# Side-chain swaps in a nanobody against an Aureispira HTH merR-type domain-containing protein

Target: MSTLHQLAIGLSVSEKTLHAWNKSFKLTPTLNVEGHLVYTPSEKDLLLQIHHLIKERGFTIAGAKKELKKGPLDEKKKETIQKWREIQQFLVQLKDSID

Starting nanobody, numbered sequentially: DVQLVESGGGLVQAGGSLRVSCAASGRSVSDYDIGWFRQAPGKEREFVAAIYRDGGSTYYADSVKGRFTISRDSAKNTVYLQMNSLKPEDTAVYYCAAIDPDKAGYVSRPSNYNYWGQGTQVTVSS

This is the structural model for those sequences.
Amino acid sequence: MSTLHQLAIGLSVSEKTLHAWNKSFKLTPTLNVEGHLVYTPSEKDLLLQIHHLIKERGFTIAGAKKELKKGPLDEKKKETIQKWREIQQFLVQLKDSID
Amino acid sequence: DVQLVESGGGLVQAGGSLRVSCAASGRSVSDYDIGWFRQAPGKEREFVAAIYRDGGSTYYADSVKGRFTISRDSAKNTVYLQMNSLKPEDTAVYYCAAIDPDKAGYVSRPSNYNYWGQGTQVTVSS
């Protein structure tokens, strides 16, 4: 999907940094037929989160690992509940305006 | 377990450059996230820069970005802070410090650092 070289450019980090993050965060990119390391879309999303936590938030490595364990599922669940609340409020408002 | 000794401080004119060193012993400096802090008289210790154990990623305070560079030489077991374009407000005692690898938190927080050097004085004259 995306090569290590492409991600290094996109994240403005060295390839050495990405190799170190593979080790620290236990990412296992695979070799493509040309011999380049490639990341899946889910691994790319994880690298974006790691980049944010380290380079923008200044977490320790252990702190970044803790933040990643919080998981996007809890955030998606919260968004889904809020979207349902917004739909319900809209339907109530529409019903009131007809009457 | 790790002992840290700073050196290289001194008097330098504004606009000048200075490199301070943090020599580690007892343990490899590469096993730790390493930070530089500074403390001017009457002020709290202020975060300057950090270098991560994860291949040398770096993080800087806004006040020093573009002027200071943190680096590591694992063969010499030493971390460096190269300070360029020095200003009188950079005058302080500079401390290096290390975080245990299992410590979760921010590299900018002094309370997260387990080991501290004794400091080296940097004085920038106008």
């Amino acid at each position: 999907m995306s090569t290590l070289h492409q991600l290094a450019i996109g994240l403005s980090v060295s390839e050495k940094t990405l190799h170190a993050w593979n080790k620290s965060f236990k990412l296992t990119p695979t070799l493509n037929v040309e011999g380049h390391l490639v990341y899946t879309p889910s691994e790319k999303d994880l690298l974006l989160q790691i980049h944010h936590l380290i380079k923008e938030r200044g977490f320790t490595i252990a702190g970044a690992k803790k933040e990643l364990k919080k998981g996007p599922l809890d955030e998606k669940k919260k968004e889904t509940i809020q979207k349902w609340r917004e739909i319900q409020q809209f339907l109530v408002q529409l019903k009131d305006s007809i009457d | 377990d790790v002992q840290l000794v700073e050196s290289g401080g001194g008097l330098v004119q504004a606009g000048g450059s200075l490199r301070v060193s943090c020599a580690a012993s007892g343990r490899s400096v590469s096993d730790y996230d390493i930070g530089w802090f500074r403390q001017a008289p009457g002020k709290e210790r202020e975060f300057v820069a950090a270098i991560y154990r994860d291949g040398g990623s770096t993080y800087y305070a806004d006040s020093v970005k573009g002027r200071f560079t943190i680096s590591r030489d694992s063969a010499k077991n030493t971390v460096y802070l190269q300070m360029n374009s020095l200003k009188p407000e950079d005058t302080a005692v500079y401390y290096c410090a290390a975080i245990d690898p299992d410590k979760a938190g921010y590299v900018s927080r002094p309370s997260n650092y387990n080991y501290w050097g004794q400091g080296t004085q940097v004085t920038v004259s106008s």

The structures and binding outcomes described here were all predicted, with no affinity measurements behind them.

## CDR2 and its neighbouring loops

In step 1, D33A with D54Y weakened predicted binding relative to the starting design, the first template. Binder D54 in CDR2 had hydrogen-bonded to target W21 and packed against W21 and I61, whereas tyrosine only brushed target A20 and S24. In CDR1, A33 lost a faint contact with target T60 and I61, and binder R53 also left I61. These losses may have outweighed a new backbone hydrogen bond from binder G55 to target T17.

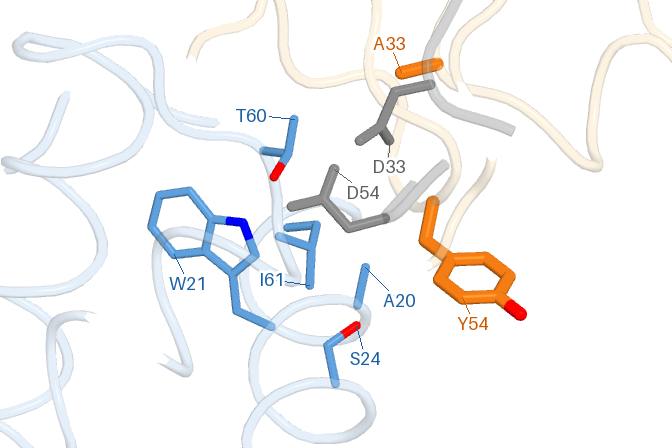
D54Y and D33A near target A20, W21, S24, T60 and I61, with old side chains gray, new ones orange and target residues blue. Throughout, dashed lines are the polar contacts of just the one model drawn; the text follows the consensus of the predictions, so the two can differ.

Step 2 combined D54Y, Y106D and N112S, and the variant's computed affinity seemed far lower than the template's. In CDR3, Y106 had hydrogen-bonded to target R57 and rested against R57 and F59. Aspartate scarcely reached them, suggesting that an opposite charge near R57 was a poor substitute for a nonpolar surface. Binder Y54 packed against target I61 but lacked the W21 bond, and position 112 had no steady contact either way.

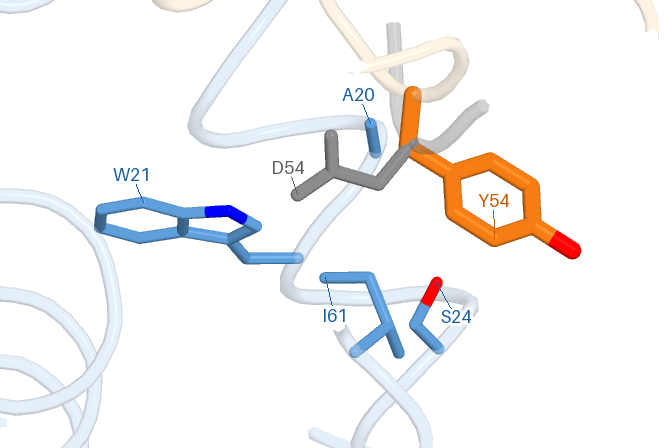
D54Y with target A20, W21, S24 and I61.

The model suggested that Y52M, S57L and A104S, in step 3, severely hindered recognition of the target. No reliable bound arrangement emerged, so only the old contacts could be examined. Binder Y52 in CDR2 had lain against target I54, F59, T60 and I61 while hydrogen-bonding to the F59 backbone, a dual role methionine cannot fill. Binder A104 had packed against target A62, and S57 had been marginal.

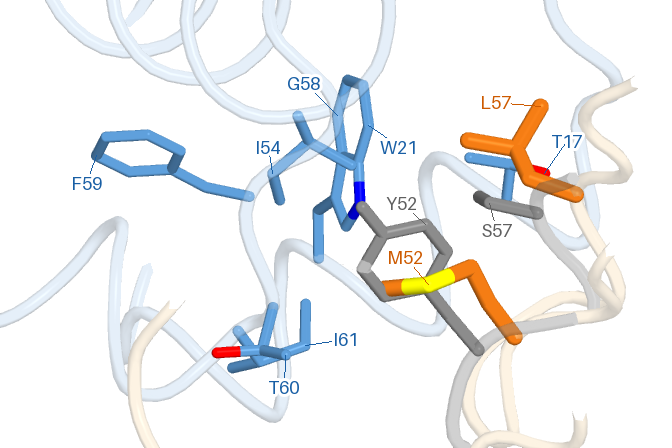
Y52M and S57L with target T17, W21, I54 and G58 to I61.

For the D33S, Y52E and Y59R variant of step 4, predicted binding deteriorated sharply, again without a dependable pose. Two CDR2 rings were removed, including binder Y59, which had covered target K55, R57 and G58. Glutamate would probably suit the largely nonpolar site of Y52 poorly, and arginine at 59 would face two positive side chains.

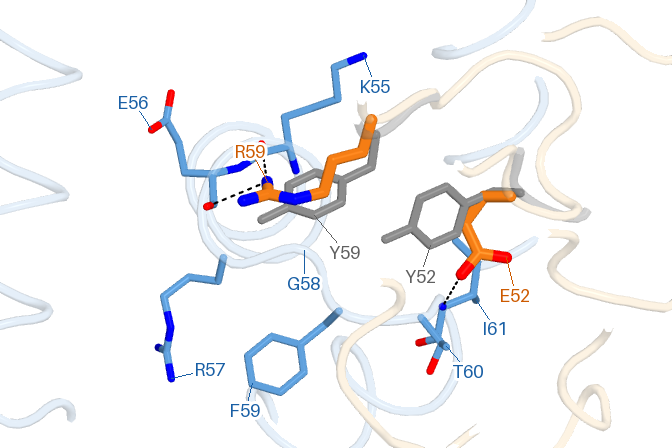
Y52E and Y59R with target K55 to I61.

Modelled binding after R53L, D54T and G55N, in step 5, was weaker. Binder L53 gave up the arginine's packing against target I61, and T54 lost the hydrogen bond to target W21. N55 gained packing against target A20, apparently too little to compensate. None of the swaps so far was retained.

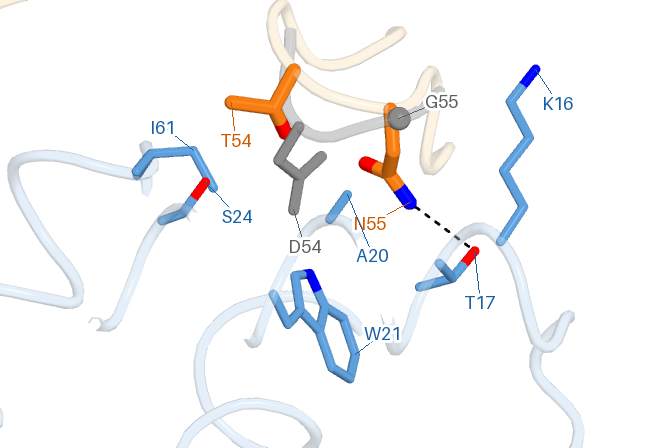
D54T and G55N with target K16, T17, A20, W21, S24 and I61.

## Around target K55 and the G58–T60 loop

In step 6, T58D with Y106V strengthened predicted binding, and this variant became the template. Binder D58 in CDR2 kept the backbone hydrogen bond to target K55 and added a salt bridge with it, a plausible source of the gain. V106 gave up the contacts with target R57 but packed against target G58 and F59. Binder D54 meanwhile moved its hydrogen bond from target W21 to S24, so the W21 bond appeared dispensable.

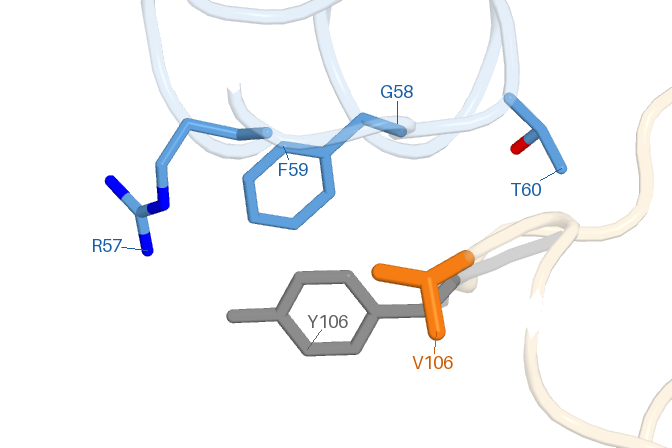
Y106V with target R57, G58, F59 and T60.

Step 7 introduced Y52L, V106D and V107I, and predicted affinity seemed far lower than the template's. The complex could not be modelled with confidence. The swaps removed the ring and hydroxyl of binder Y52, placed a charge where V106 had met target F59, and enlarged V107, which had paired backbone to backbone with target G58. Any of these could have disturbed the fit.

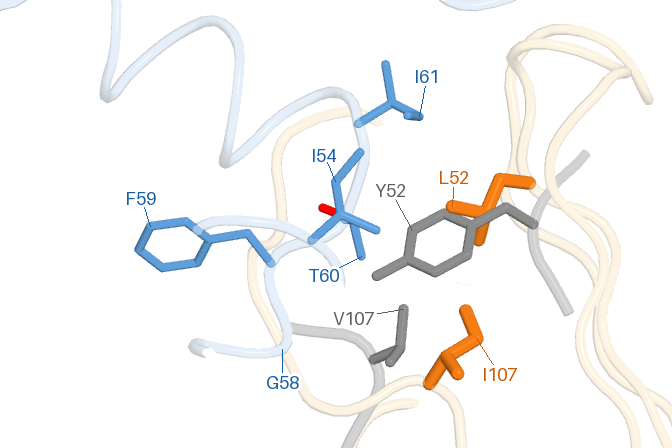
Y52L and V107I with target I54, G58, F59, T60 and I61.

According to the model, G56D with V106F, in step 8, left recognition about the same, and the template stood. Binder G56 in CDR2 had made no steady contact, whereas aspartate hydrogen-bonded to target S14 and T17. F106 packed against target R57 and F59 in place of G58 and F59. Binder D54 lost its packing against target I61, which may have offset the new bonds.

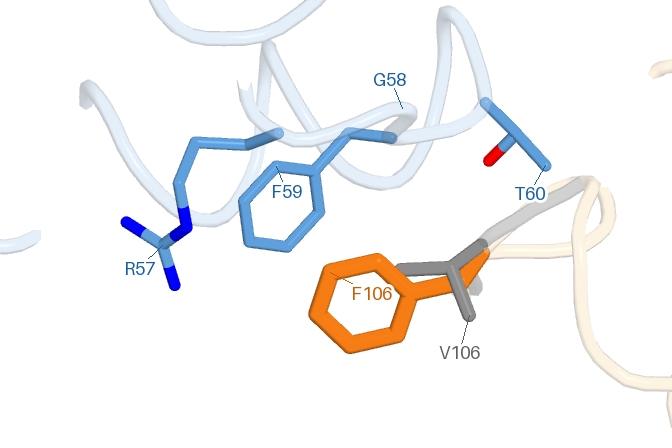
V106F with target R57, G58, F59 and T60.

For the G105T and V106W variant of step 9, binding was predicted to deteriorate greatly. Binder T105 preserved the glycine's backbone hydrogen bonds to target T60, and W106 still met target F59 while losing G58. So small a change in contacts did not explain the drop, although two bulkier neighbours might have strained CDR3.

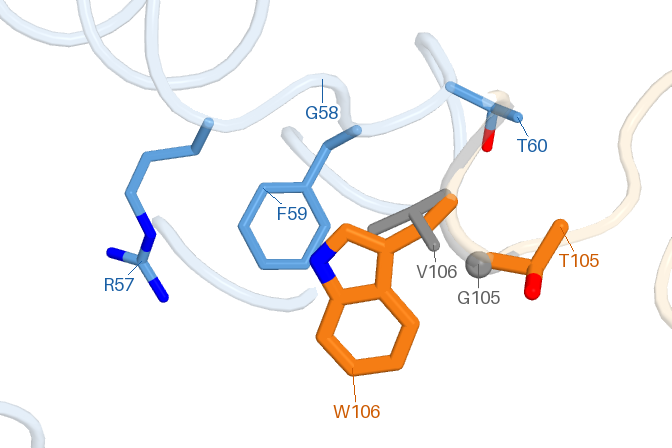
G105T and V106W with target R57, G58, F59 and T60.

## The CDR2 face and flanking CDR3 positions

Computed binding after Y52L, D54Y and A104V, in step 10, was much weaker. Binder L52 still packed against target I54 and I61, but lost F59, T60 and the tyrosine's hydrogen bonds to the target backbone. Y54 gave up the bond to target S24. V104 added target G63 to the alanine's contacts with A62 and K66, evidently without making up the difference.

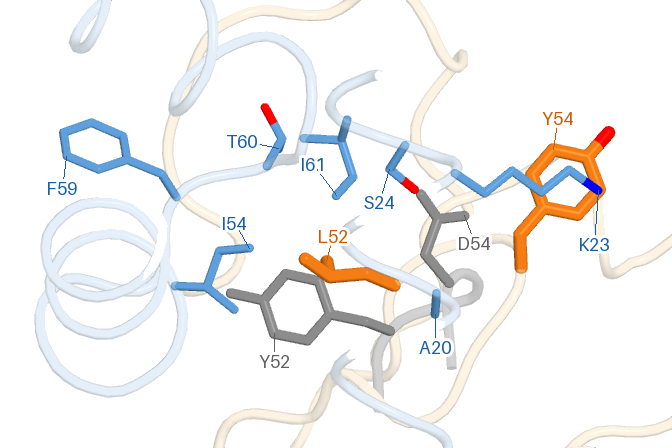
Y52L and D54Y with target A20, K23, S24, I54, F59, T60 and I61.

In step 11, D58Y with D102N weakened predicted binding. Binder Y58 kept the backbone bond to target K55 but could not form the salt bridge, while CDR3 position 102 only grazed target A62 in either form. The lost charge pair was the likelier cause, though other CDR2 contacts shifted too, with binder D54 leaving target S24 and I61.

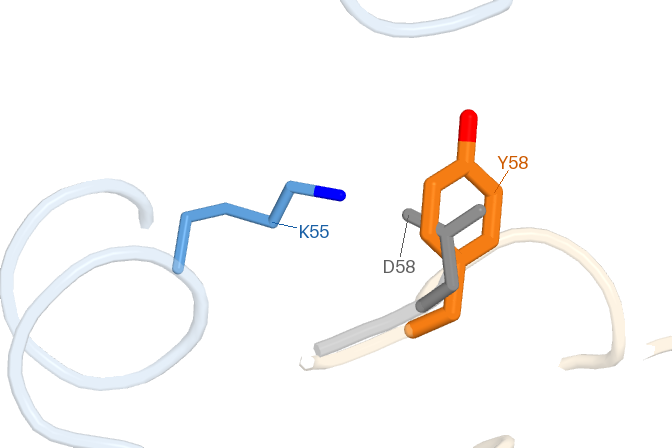
D58Y with target K55.

Step 12 made G55S, S57D and Y59T, and the modelled affinity seemed lower than the template's. Binder T59 lost all the tyrosine's packing along target K55 to G58, and S55 lost a backbone bond to target T17. D57 formed a salt bridge with target K55, but the one from binder D58 disappeared. The second aspartate thus appeared to take over the lysine without adding a charge pair.

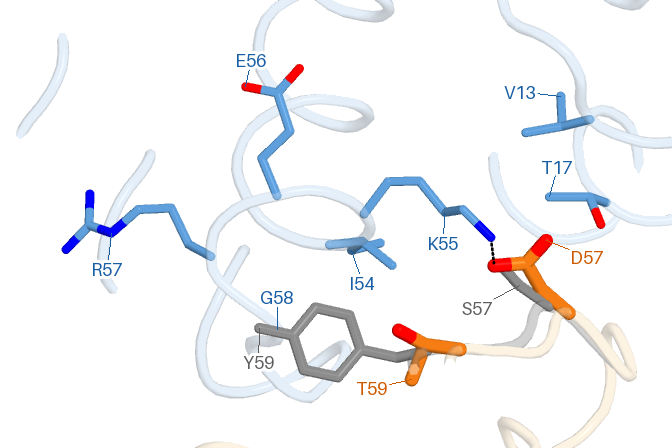
S57D and Y59T with target V13, T17 and I54 to G58.

The model suggested that D54E, S57A and V106F, in step 13, enhanced recognition, and all three entered the template. Binder F106 packed against target R57 and F59, and neighbouring V107 regained packing against target T60. E54 and A57 touched the target only lightly, with E54 giving up the S24 bond. Closer CDR3 packing may have helped, but V106F had also been part of the neutral step 8 and could not be credited alone.

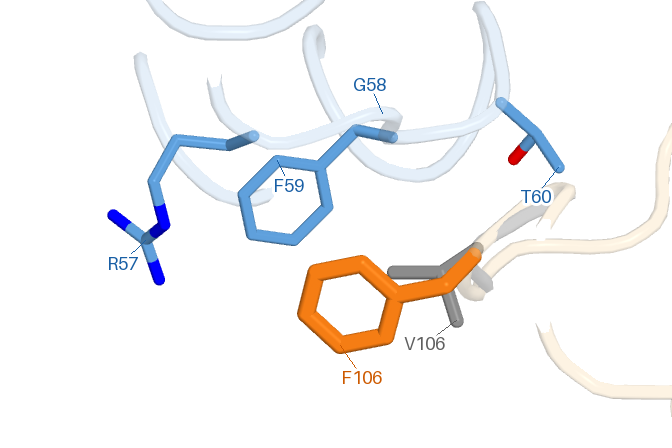
V106F with target R57, G58, F59 and T60.

## The K55–F59 stretch of the target

For the D58A and F106P variant of step 14, predicted binding deteriorated, and both swaps were discarded. Binder A58 held the backbone bond to target K55 without the salt bridge, and P106 reached target F59 but no longer R57. Proline also restricts the backbone, which may have suited this loop poorly.

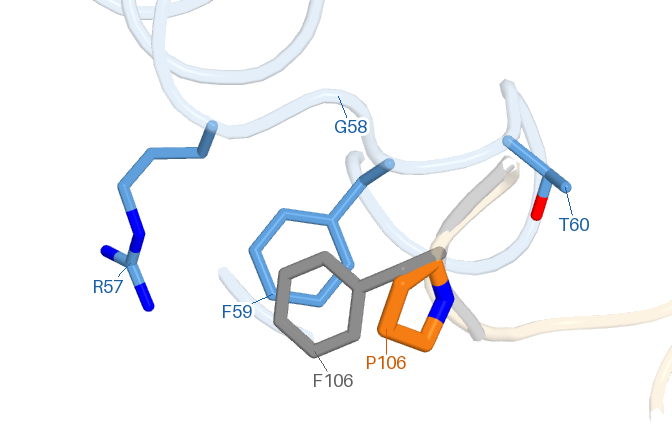
F106P with target R57, G58, F59 and T60.

Expected binding after Y52L, D58A and F106E, in step 15, was far weaker. Binder L52 again kept only target I54 and I61, A58 lacked the salt bridge, and V107 left target T60. E106 lay against target F59 without pairing with R57, so, as in step 2, an acid here did not exploit the nearby arginine.

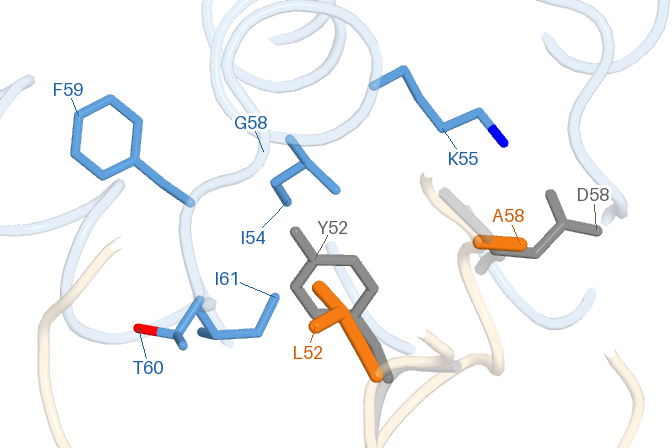
Y52L and D58A with target I54, K55 and G58 to I61.

In step 16, Y52Q, Y59W and F106Y weakened computed binding and were not kept. Binder Q52 hydrogen-bonded to target W21 but retained only I61 from the tyrosine's packing. W59 left the target's K55 to G58 stretch to pack against I54 and bond to its backbone. Since Y106 made the same contacts as phenylalanine, the two CDR2 swaps were the more probable cause.

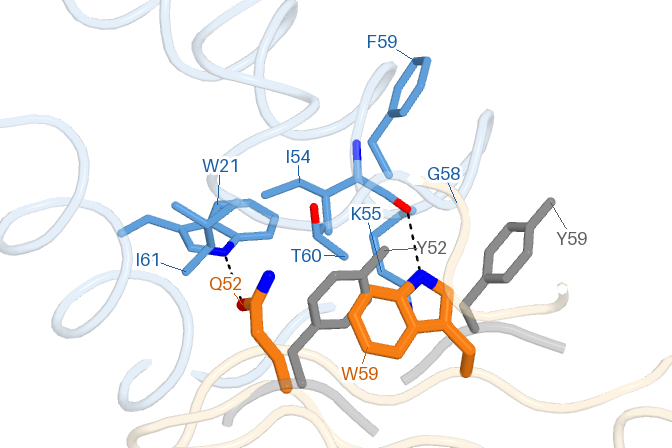
Y52Q and Y59W with target W21, I54, K55 and G58 to I61.

## CDR1 and the contacts near target T17 and T60

Step 17 brought S28T, I34V and G56D, and the variant, whose predicted affinity seemed higher, became the template. Binder D56 hydrogen-bonded to target S14 and T17, whose hydroxyls suit a carboxylate. The backbones of binder D56 and A57 also bonded to T17, replacing the bond from G55. Binder R53 returned to target I61, though near the like charge of K65. Neither CDR1 position made steady contact, which pointed to G56D, but indirect effects remained possible and G56D had brought no net gain in the context of step 8.

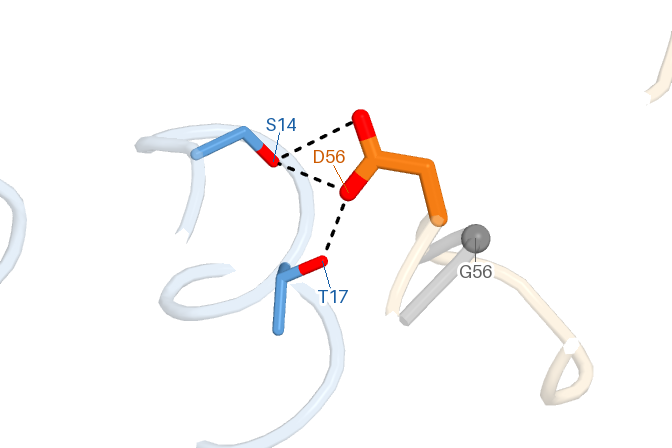
G56D with target S14 and T17.

The model indicated that D33P, D102E and G105S, in step 18, hindered recognition, leaving the template unchanged. Binder D33 had by now acquired a hydrogen bond to the target I61 backbone, which proline could not make. S105 kept the backbone pairing with target T60 but lost the glycine's other bond to it, while E102 remained peripheral. Both losses plausibly loosened the hold on target T60 and I61.

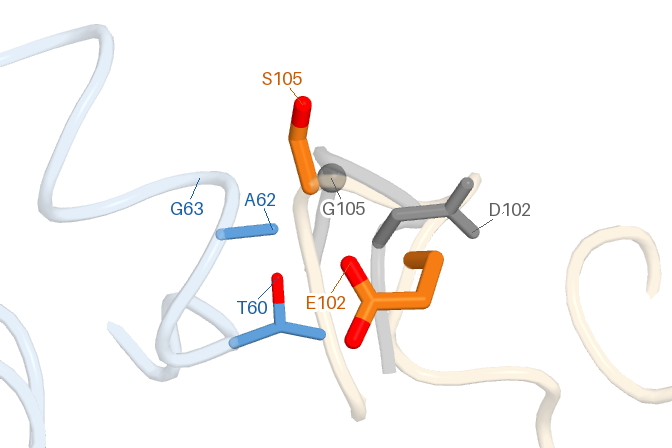
G105S and D102E with target T60, A62 and G63.

## What the target wants from a binder

The best design came from step 17 and carried S28T, I34V, D54E, G56D, S57A, T58D and Y106F. It was predicted to bind far better than the start, with a confidently modelled interface.

Final nanobody: DVQLVESGGGLVQAGGSLRVSCAASGRTVSDYDVGWFRQAPGKEREFVAAIYREGDADYYADSVKGRFTISRDSAKNTVYLQMNSLKPEDTAVYYCAAIDPDKAGFVSRPSNYNYWGQGTQVTVSS

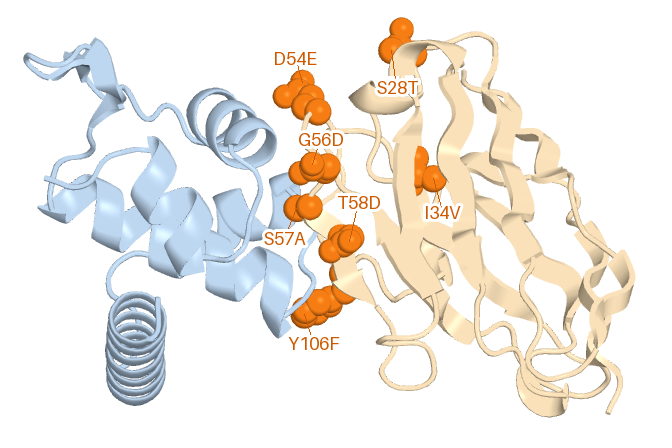
The final complex, with the target pale blue, the binder pale orange and side chains that differ from the start as orange spheres.

The predictions favored a binder that gripped the target's G58–T60 loop through both backbone bonds and packing. Tyrosine at binder 52 supplied a broad ring and a hydroxyl for target I54 and F59 to I61, and tyrosine at 59 covered target K55 to G58. In CDR3, glycine at 105 and valine at 107 paired with the target backbone, while phenylalanine at 106 lay against target R57 and F59, a site that also accepted valine or tyrosine.

Acidic side chains were favored where they had a defined partner: binder D58 with target K55, D56 with target S14 and T17, and D33 with the target I61 backbone. Predicted binding fell in every variant that replaced Y52, Y59, D58 or G105, or that put tyrosine at 54 or an acid, proline or tryptophan at 106. Because those swaps always came with others, they are patterns to avoid rather than proven individual effects.